# Nanobody edits against a Mesorhizobium OB-fold protein

The surface covered by this nanobody lay mostly on the β-strands of its target, an OB-fold domain-containing protein from Mesorhizobium. It was rich in nonpolar side chains and included a stretch of backbone open to hydrogen bonding. All structures here were predicted, and every outcome was computed from them rather than measured.

Target sequence: MQWVECSGNGRIYSYSVTRRGDPYAIAFVTLDEGPKMMTNIVDCPVDKIAIDQQVSVVFRDLEGVPTPMFRPSAAL

Starting nanobody: QVQLQESGGGLVQAGDSLRLSCTTSGSISDLVFVGWFRQAPGEEREFGASILFGVILLYADSVKGRFTISRDNAKNTVYLQMNSLKAEDTAVYYCAALTFDPSSGSGYYVYWGQGTQVTVSS

Backbone model:
């Protein structure tokens, strides 16, 4: 899998955490290239998610579709 | 609900080019993913190329350099330009889309087109 014309890096612009069941986080991420997008934040305790946190794309398989989600850049 | 309609498939010779189209019922900018998969006879469906978040291009290694994905937002259409076609490119090509609805659990939904056949003869 290769990105074209994008680093896959960005920063959290805003986020919301749902704590029912398995906790998860939804965020608007501003890519370094400028666009904003809504996505899940993964590989991060929901208590550690912060505005302006640096994140990088990770692909998770969803029904065979490489689904872009974002994780803290330091998590790798 | 997203509806997807593929077109442009057909029979071509090795070395030829072919352009596939996928028309979506909604704005491409609203899709987390819109792109192309293919399934050859007796094989599992494999990823080809996609546009993420309306702006980011993603290619499988098997098609990089020969296939180009593009879009026309005014027509809600995604294109797959396939150059230097080979017999191993023979497959049914499917358009797929992924939406994100934050109000429903994990929030992701996958939609598939019906497919268009591409046959490359030697």
């Amino acid at each position: 899998m290769q990105w074209v014309e994008c680093s896959g890096n960005g920063r959290i612009y805003s986020y919301s955490v749902t704590r029912r069941g398995d906790p998860y986080a939804i965020a608007f991420v501003t890519l370094d290239e400028g666009p904003k997008m809504m996505t899940n934040i993964v590989d991060c305790p929901v208590d550690k998610i912060a505005i302006d946190q640096q994140v990088s794309v990770v692909f998770r398989d969803l029904e065979g579709v490489p689904t872009p989600m974002f994780r803290p850049s330091a998590a790798l | 609900q997203v509806q997807l309609q593929e077109s442009g498939g057909g029979l071509v010779q090795a070395g030829d080019s072919l352009r596939l189209s996928c028309t979506t019922s909604g704005s491409i900018s609203d899709l987390v993913f819109v792109g192309w998969f293919r399934q050859a006879p007796g094989e599992e469906r494999e990823f080809g190329a996609s546009i993420l978040f309306g702006v980011i291009l993603l290619y499988a290694d098997s098609v990089k350099g020969r296939f180009t994905i593009s879009r026309d937002n005014a027509k809600n259409t995604v294109y797959l330009q396939m150059n230097s076609l080979k017999a191993e490119d023979t497959a049914v090509y499917y358009c797929a889309a992924l939406t994100f609805d934050p109000s429903s659990g994990s929030g992701y939904y996958v939609y598939w087109g019906q497919g268009t056949q591409v046959t490359v003869s030697s």

Residues are numbered sequentially along each chain, not by an antibody scheme. At the start, the nanobody's second binding loop, CDR2, paired with the backbone of target Gln2 and Val4. CDR1 and nearby framework residues lay against target Val65, Pro66 and Pro68, while CDR3 reached from target Ile26 and Met38 across to Leu62. Each mutant was made by editing the best design so far.

## CDR2 and the CDR3 tyrosine

Carrying leucine 58 to tryptophan and tyrosine 108 to leucine, the modelled complex appeared far less stable than the starting one. Binder Leu58 had touched target Met1, Gln2 and Phe59, and binder Tyr108 had rested on target Asn40, Leu62, Thr67 and Met69. The mutant could not be placed reliably, and neither edit could be blamed alone.

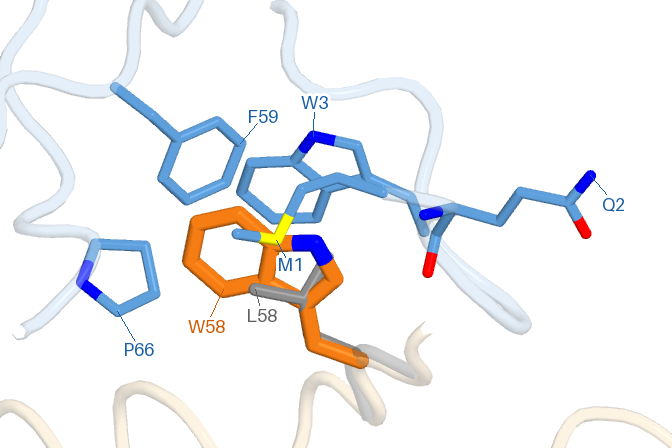
Leucine 58 to tryptophan, laid onto the earlier pose near target Met1, Gln2 and Phe59, with the old side chain gray, the new one orange and target residues blue. Throughout, dashed lines are the polar contacts of just the one model drawn; some don't hold up in repeat predictions, and the text doesn't count them.

For binding, tyrosine 59 to phenylalanine with tyrosine 108 to threonine was predicted to be highly detrimental, and no dependable pose emerged. Binder Tyr59 had bonded to target Gln2 through its backbone, which phenylalanine could also do. Losing the broad ring at 108 therefore seemed the likelier cause.

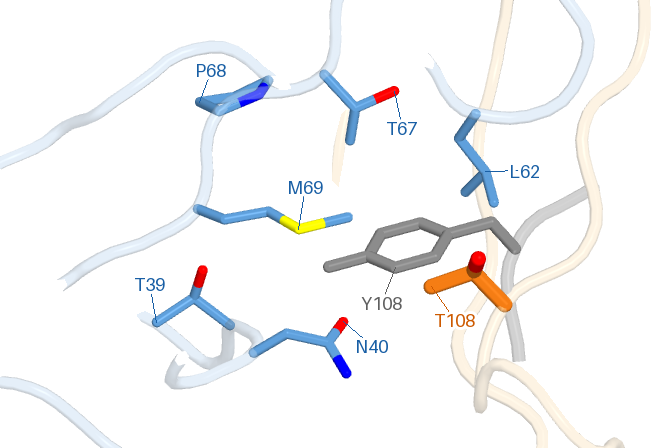
Tyrosine 108 to threonine, with target Asn40, Leu62, Thr67 and Met69.

## Around target Val65 and Pro68

Phenylalanine 33 to leucine and valine 110 to proline were examined together. Predicted binding was diminished, and the pose became uncertain. Binder Phe33 had covered target Val65 and Pro66, and binder Val110 had met target Leu62, Glu63 and Val65. Proline restricts the backbone and may have distorted CDR3, though its effect was not isolated.

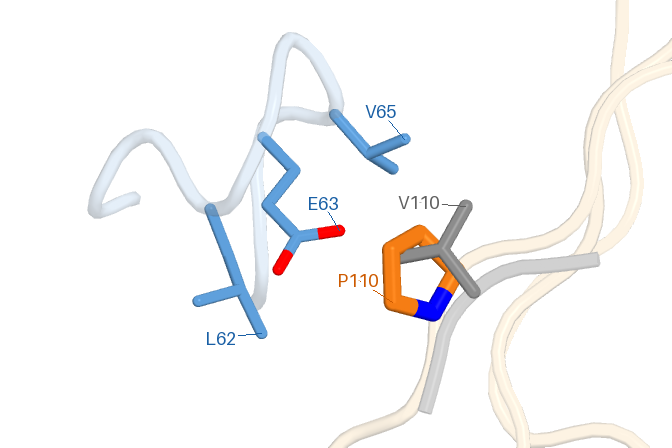
Valine 110 to proline, with target Leu62, Glu63 and Val65.

Versus the starting design, valine 32 to threonine with valine 110 to isoleucine was predicted to bind better. Binder Thr32 still touched target Pro68, binder Ile110 kept valine's partners, and binder Leu58 gained target Pro66. Isoleucine's extra carbon may have filled its site more fully, but either edit could have been responsible. Both were carried forward.

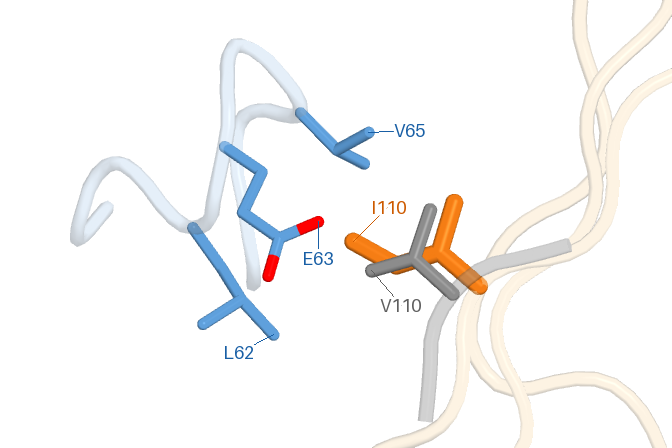
Valine 110 to isoleucine, with target Leu62, Glu63 and Val65.

With phenylalanine 33 to tryptophan, the modelled complex appeared less stable than the best design so far. The new ring kept target Val65 but lost Pro66, while binder Thr32 and Leu58 came away from target Pro68 and Pro66, respectively. Tryptophan was perhaps too bulky for this spot.

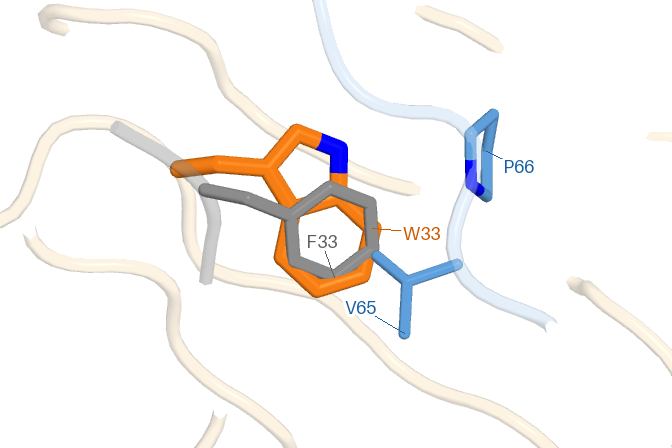
Phenylalanine 33 to tryptophan, with target Val65 and Pro66.

## The nonpolar face under CDR2 and CDR3

For predicted binding, phenylalanine 53 to isoleucine with phenylalanine 100 to methionine was detrimental. Binder Phe53 had lain against target Met37, Pro68 and Phe70, and binder Phe100 against target Ile26, Met38, Thr39 and Asn40. The mutant had no reliable pose. Both replacements were nonpolar, which suggested that shape mattered at one or both positions.

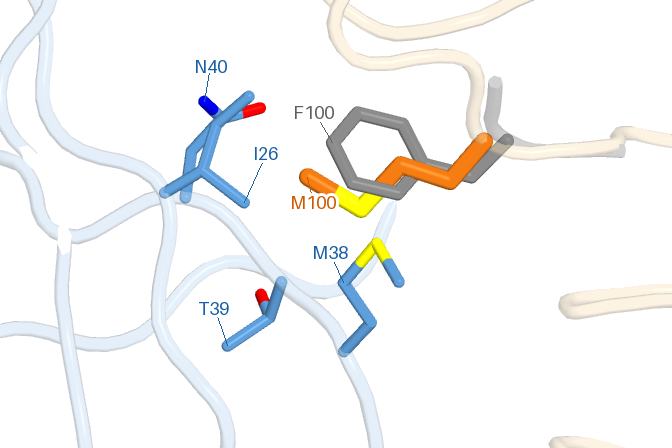
Phenylalanine 100 to methionine, with target Ile26, Met38, Thr39 and Asn40.

Tyrosine 108 to threonine was then examined alone. Predicted binding was greatly diminished, and the nanobody could not be placed with confidence. The tyrosine had spanned target Leu62, Thr67 and Met69, probably too wide a reach for a short, branched side chain. This edit could thus have accounted for the earlier loss when it was paired with phenylalanine at 59.

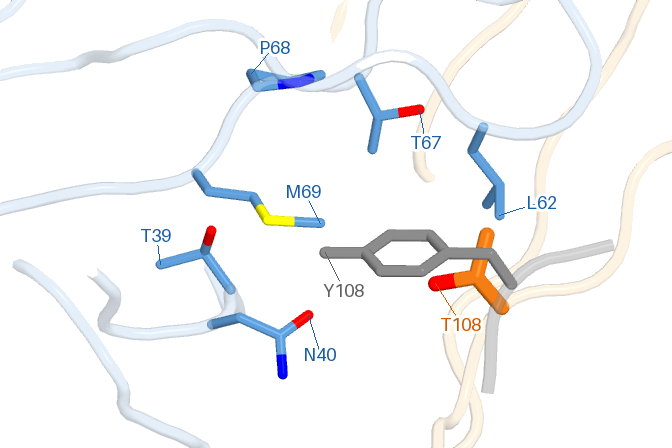
Tyrosine 108 to threonine, with target Leu62, Thr67, Pro68 and Met69.

Compared with the best design so far, leucine 52 to tryptophan with isoleucine 110 to serine was expected to bind far worse. Binder Leu52 had sat against target Phe59 and Pro68, and binder Ile110 against target Leu62, Glu63 and Val65. Crowding at 52 and lost nonpolar surface at 110 were both plausible, but there was no trustworthy pose to distinguish them.

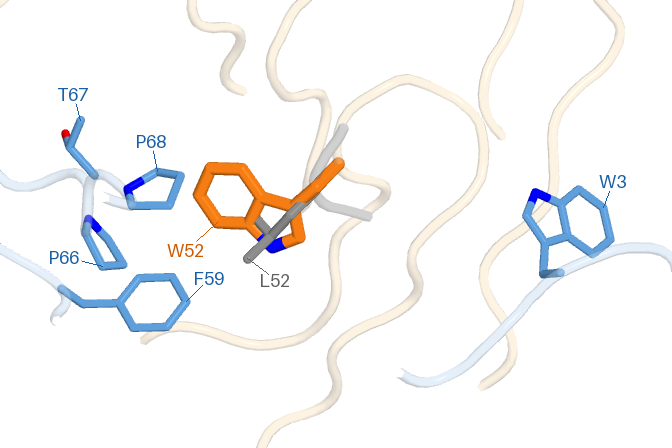
Leucine 52 to tryptophan, with target Trp3, Phe59 and Pro68.

Carrying isoleucine 56 to methionine, the modelled complex appeared more stable, and the edit was kept. Methionine touched target Trp3 and Cys6, just as isoleucine had. Elsewhere, binder Lys64 picked up target Gln2 and binder Tyr108 picked up target Asn40, while binder Phe37 lost target Gly64. A flexible, unbranched chain may have settled more easily, although its own contacts did not explain the gain.

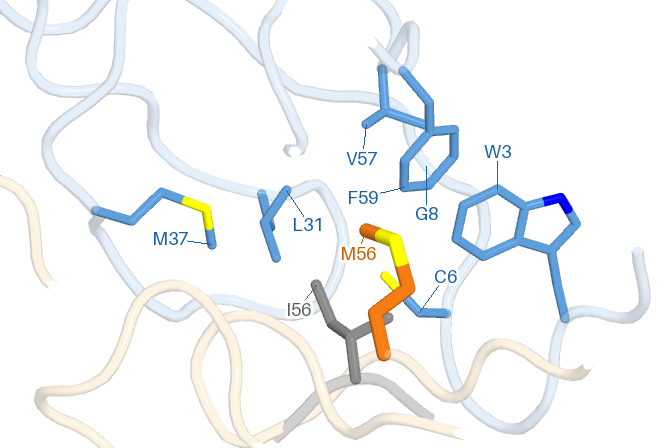
Isoleucine 56 to methionine, with target Trp3, Cys6, Val57 and Phe59.

For binding, proline 102 to phenylalanine was computed to be detrimental. The new ring kept proline's partners, target Ile26 and Met38, and the nanobody even added contacts with target Gln2 and Val65. The contacts therefore did not account for the loss. Proline's rigidity may have helped hold CDR3 in shape.

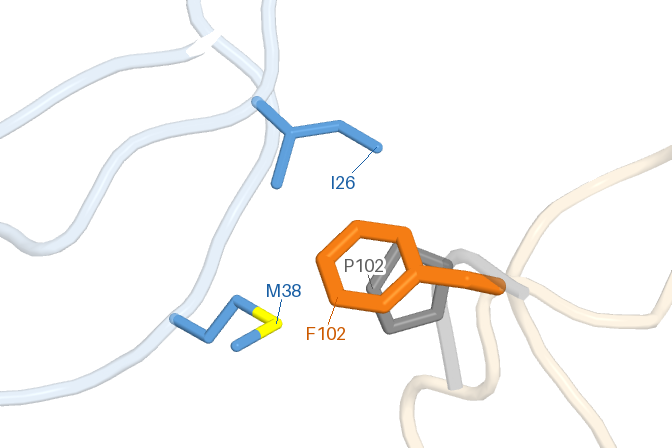
Proline 102 to phenylalanine, with target Ile26 and Met38.

## CDR1, CDR2 and the target's first strand

Phenylalanine 33 to tyrosine was examined next. Predicted binding was essentially unaffected, and the edit was not kept. Like tryptophan, tyrosine held target Val65 but lost Pro66, and binder Thr32 left target Pro68. Binder Tyr108 traded target Asn40 and Leu62 for a hydrogen bond to Thr39, while binder Met56 and Leu98 gained target Val57 and Val65, respectively. These gains and losses may have cancelled.

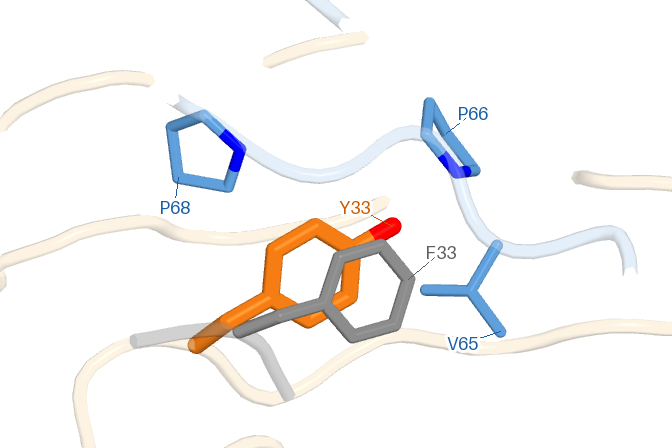
Phenylalanine 33 to tyrosine, with target Val65, Pro66 and Pro68.

Versus the best design so far, leucine 57 to phenylalanine with leucine 58 to glutamate was predicted to bind worse. Binder residue 57 switched from target Val4 to Trp3. Binder Leu58 had touched target Met1, Trp3, Phe59 and Pro66, of which glutamate kept only Phe59. A charge probably suited this nonpolar patch poorly, though the edits were not separated.

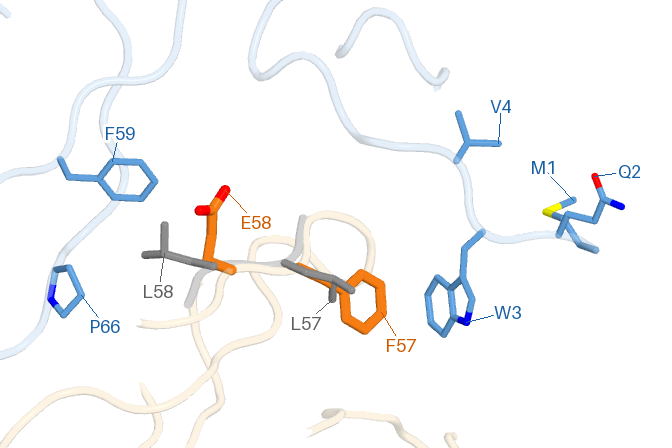
Leucine 58 to glutamate and leucine 57 to phenylalanine, with target Met1, Trp3, Val4, Phe59 and Pro66.

With phenylalanine 33 to glycine and phenylalanine 53 to arginine, the modelled complex appeared far more stable, and both edits were carried forward. Binder Gly33 made no steady contact with the target. Binder Arg53 kept target Met37, exchanged Pro68 and Phe70 for Leu31, and formed a hydrogen bond to the backbone of target Lys36. Arginine can suit such a site because its long stem lies against nonpolar groups while its tip donates hydrogen bonds.

Further along CDR2, binder Val55 gained target Glu33, binder Met56 gained target Phe59, and binder Leu57 paired with the backbone of target Glu5. Removing the rings may have let the loop reseat along the target's first strand, but neither edit could be credited alone.

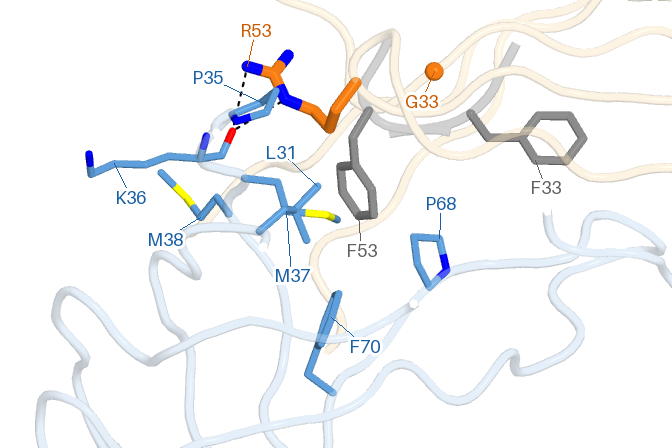
Phenylalanine 53 to arginine and phenylalanine 33 to glycine, with target Leu31, Lys36, Met37, Pro68 and Phe70.

## The CDR2 strand and CDR3 side chains

For predicted binding, leucine 57 to threonine with leucine 98 to tryptophan was strongly detrimental. Binder Thr57 lost the pairing with target Glu5. Whereas binder Leu98 had touched only target Thr67, tryptophan also reached target Phe59 and Pro68 and bonded to the backbone of Pro66. However, the pose shifted, and binder Phe37 and Phe47 lost target Val65 and Pro66, respectively. The large ring may have won its contacts by displacing the rest of the interface, though the threonine could also have contributed.

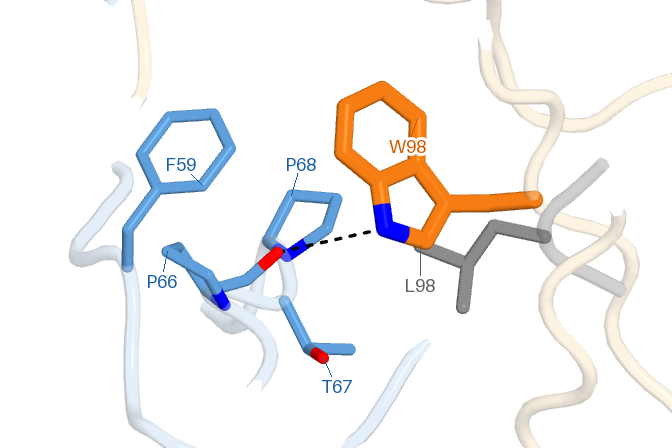
Leucine 98 to tryptophan, with target Phe59, Pro66, Thr67 and Pro68.

Phenylalanine 100 to isoleucine and isoleucine 110 to asparagine were examined together. Predicted binding was sharply diminished, leaving no dependable pose. The edits removed the ring lying on target Ile26 and Met38 to Asn40, and made the side chain beside target Leu62 and Val65 polar. Either change could have cost nonpolar packing.

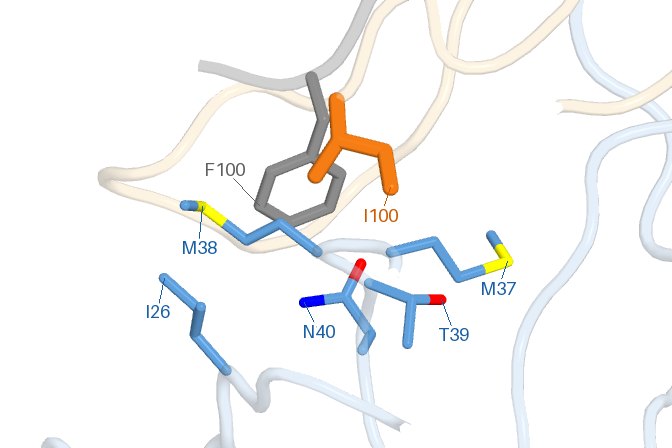
Phenylalanine 100 to isoleucine, laid onto the earlier pose near target Ile26, Met38, Thr39 and Asn40.

Against the best design so far, tyrosine 59 to aspartate was expected to bind far worse. Binder Tyr59 had paired with the backbone of target Trp3, and the mutant's placement was uncertain. Aspartate has the same backbone groups, so that bond alone did not explain the result. Its charge and low preference for β-strands may have unsettled the pairing.

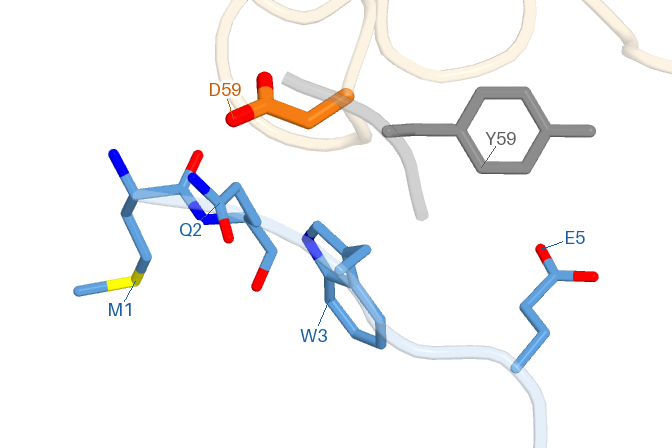
Tyrosine 59 to aspartate, laid onto the earlier pose near target Met1, Gln2, Trp3 and Glu5.

## The whole interface

The best design overall combined valine 32 to threonine, phenylalanine 33 to glycine, phenylalanine 53 to arginine, isoleucine 56 to methionine and valine 110 to isoleucine. It was predicted to bind far better than the start, with a confidently modelled interface.

Final nanobody: QVQLQESGGGLVQAGDSLRLSCTTSGSISDLTGVGWFRQAPGEEREFGASILRGVMLLYADSVKGRFTISRDNAKNTVYLQMNSLKAEDTAVYYCAALTFDPSSGSGYYIYWGQGTQVTVSS

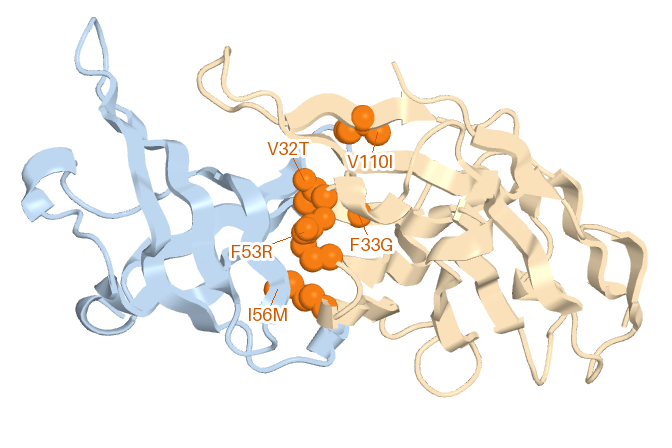
The whole final complex, with the target pale blue, the nanobody pale orange and side chains that differ from the start as orange spheres.

The predictions favored a binder that paired with the target's first strand and covered the neighboring nonpolar face. Binder Leu57, Tyr59 and Asp61 made backbone hydrogen bonds to target Glu5, Trp3 and Met1, respectively. Beside them, the favored side chains were leucine at 52 and 58, a flexible methionine at 56, and arginine at 53 in combination with glycine at 33.

In CDR3, the predictions favored aromatic rings at 100 and 108, proline at 102 and isoleucine at 110, with single edits supporting Tyr108 and Pro102 most directly. The binder's framework residues Phe37, Phe47 and Trp112 completed the cover over target Val65 and Pro66.

The predictions argued against tryptophan at binder position 33, aspartate at 59, phenylalanine at 102 and threonine at 108. Less certainly, because the edits came in pairs, they also disfavored tryptophan at 52, 58 or 98, a negative charge at 58, and proline or polar side chains at 110. Added contacts alone were a poor guide to predicted binding.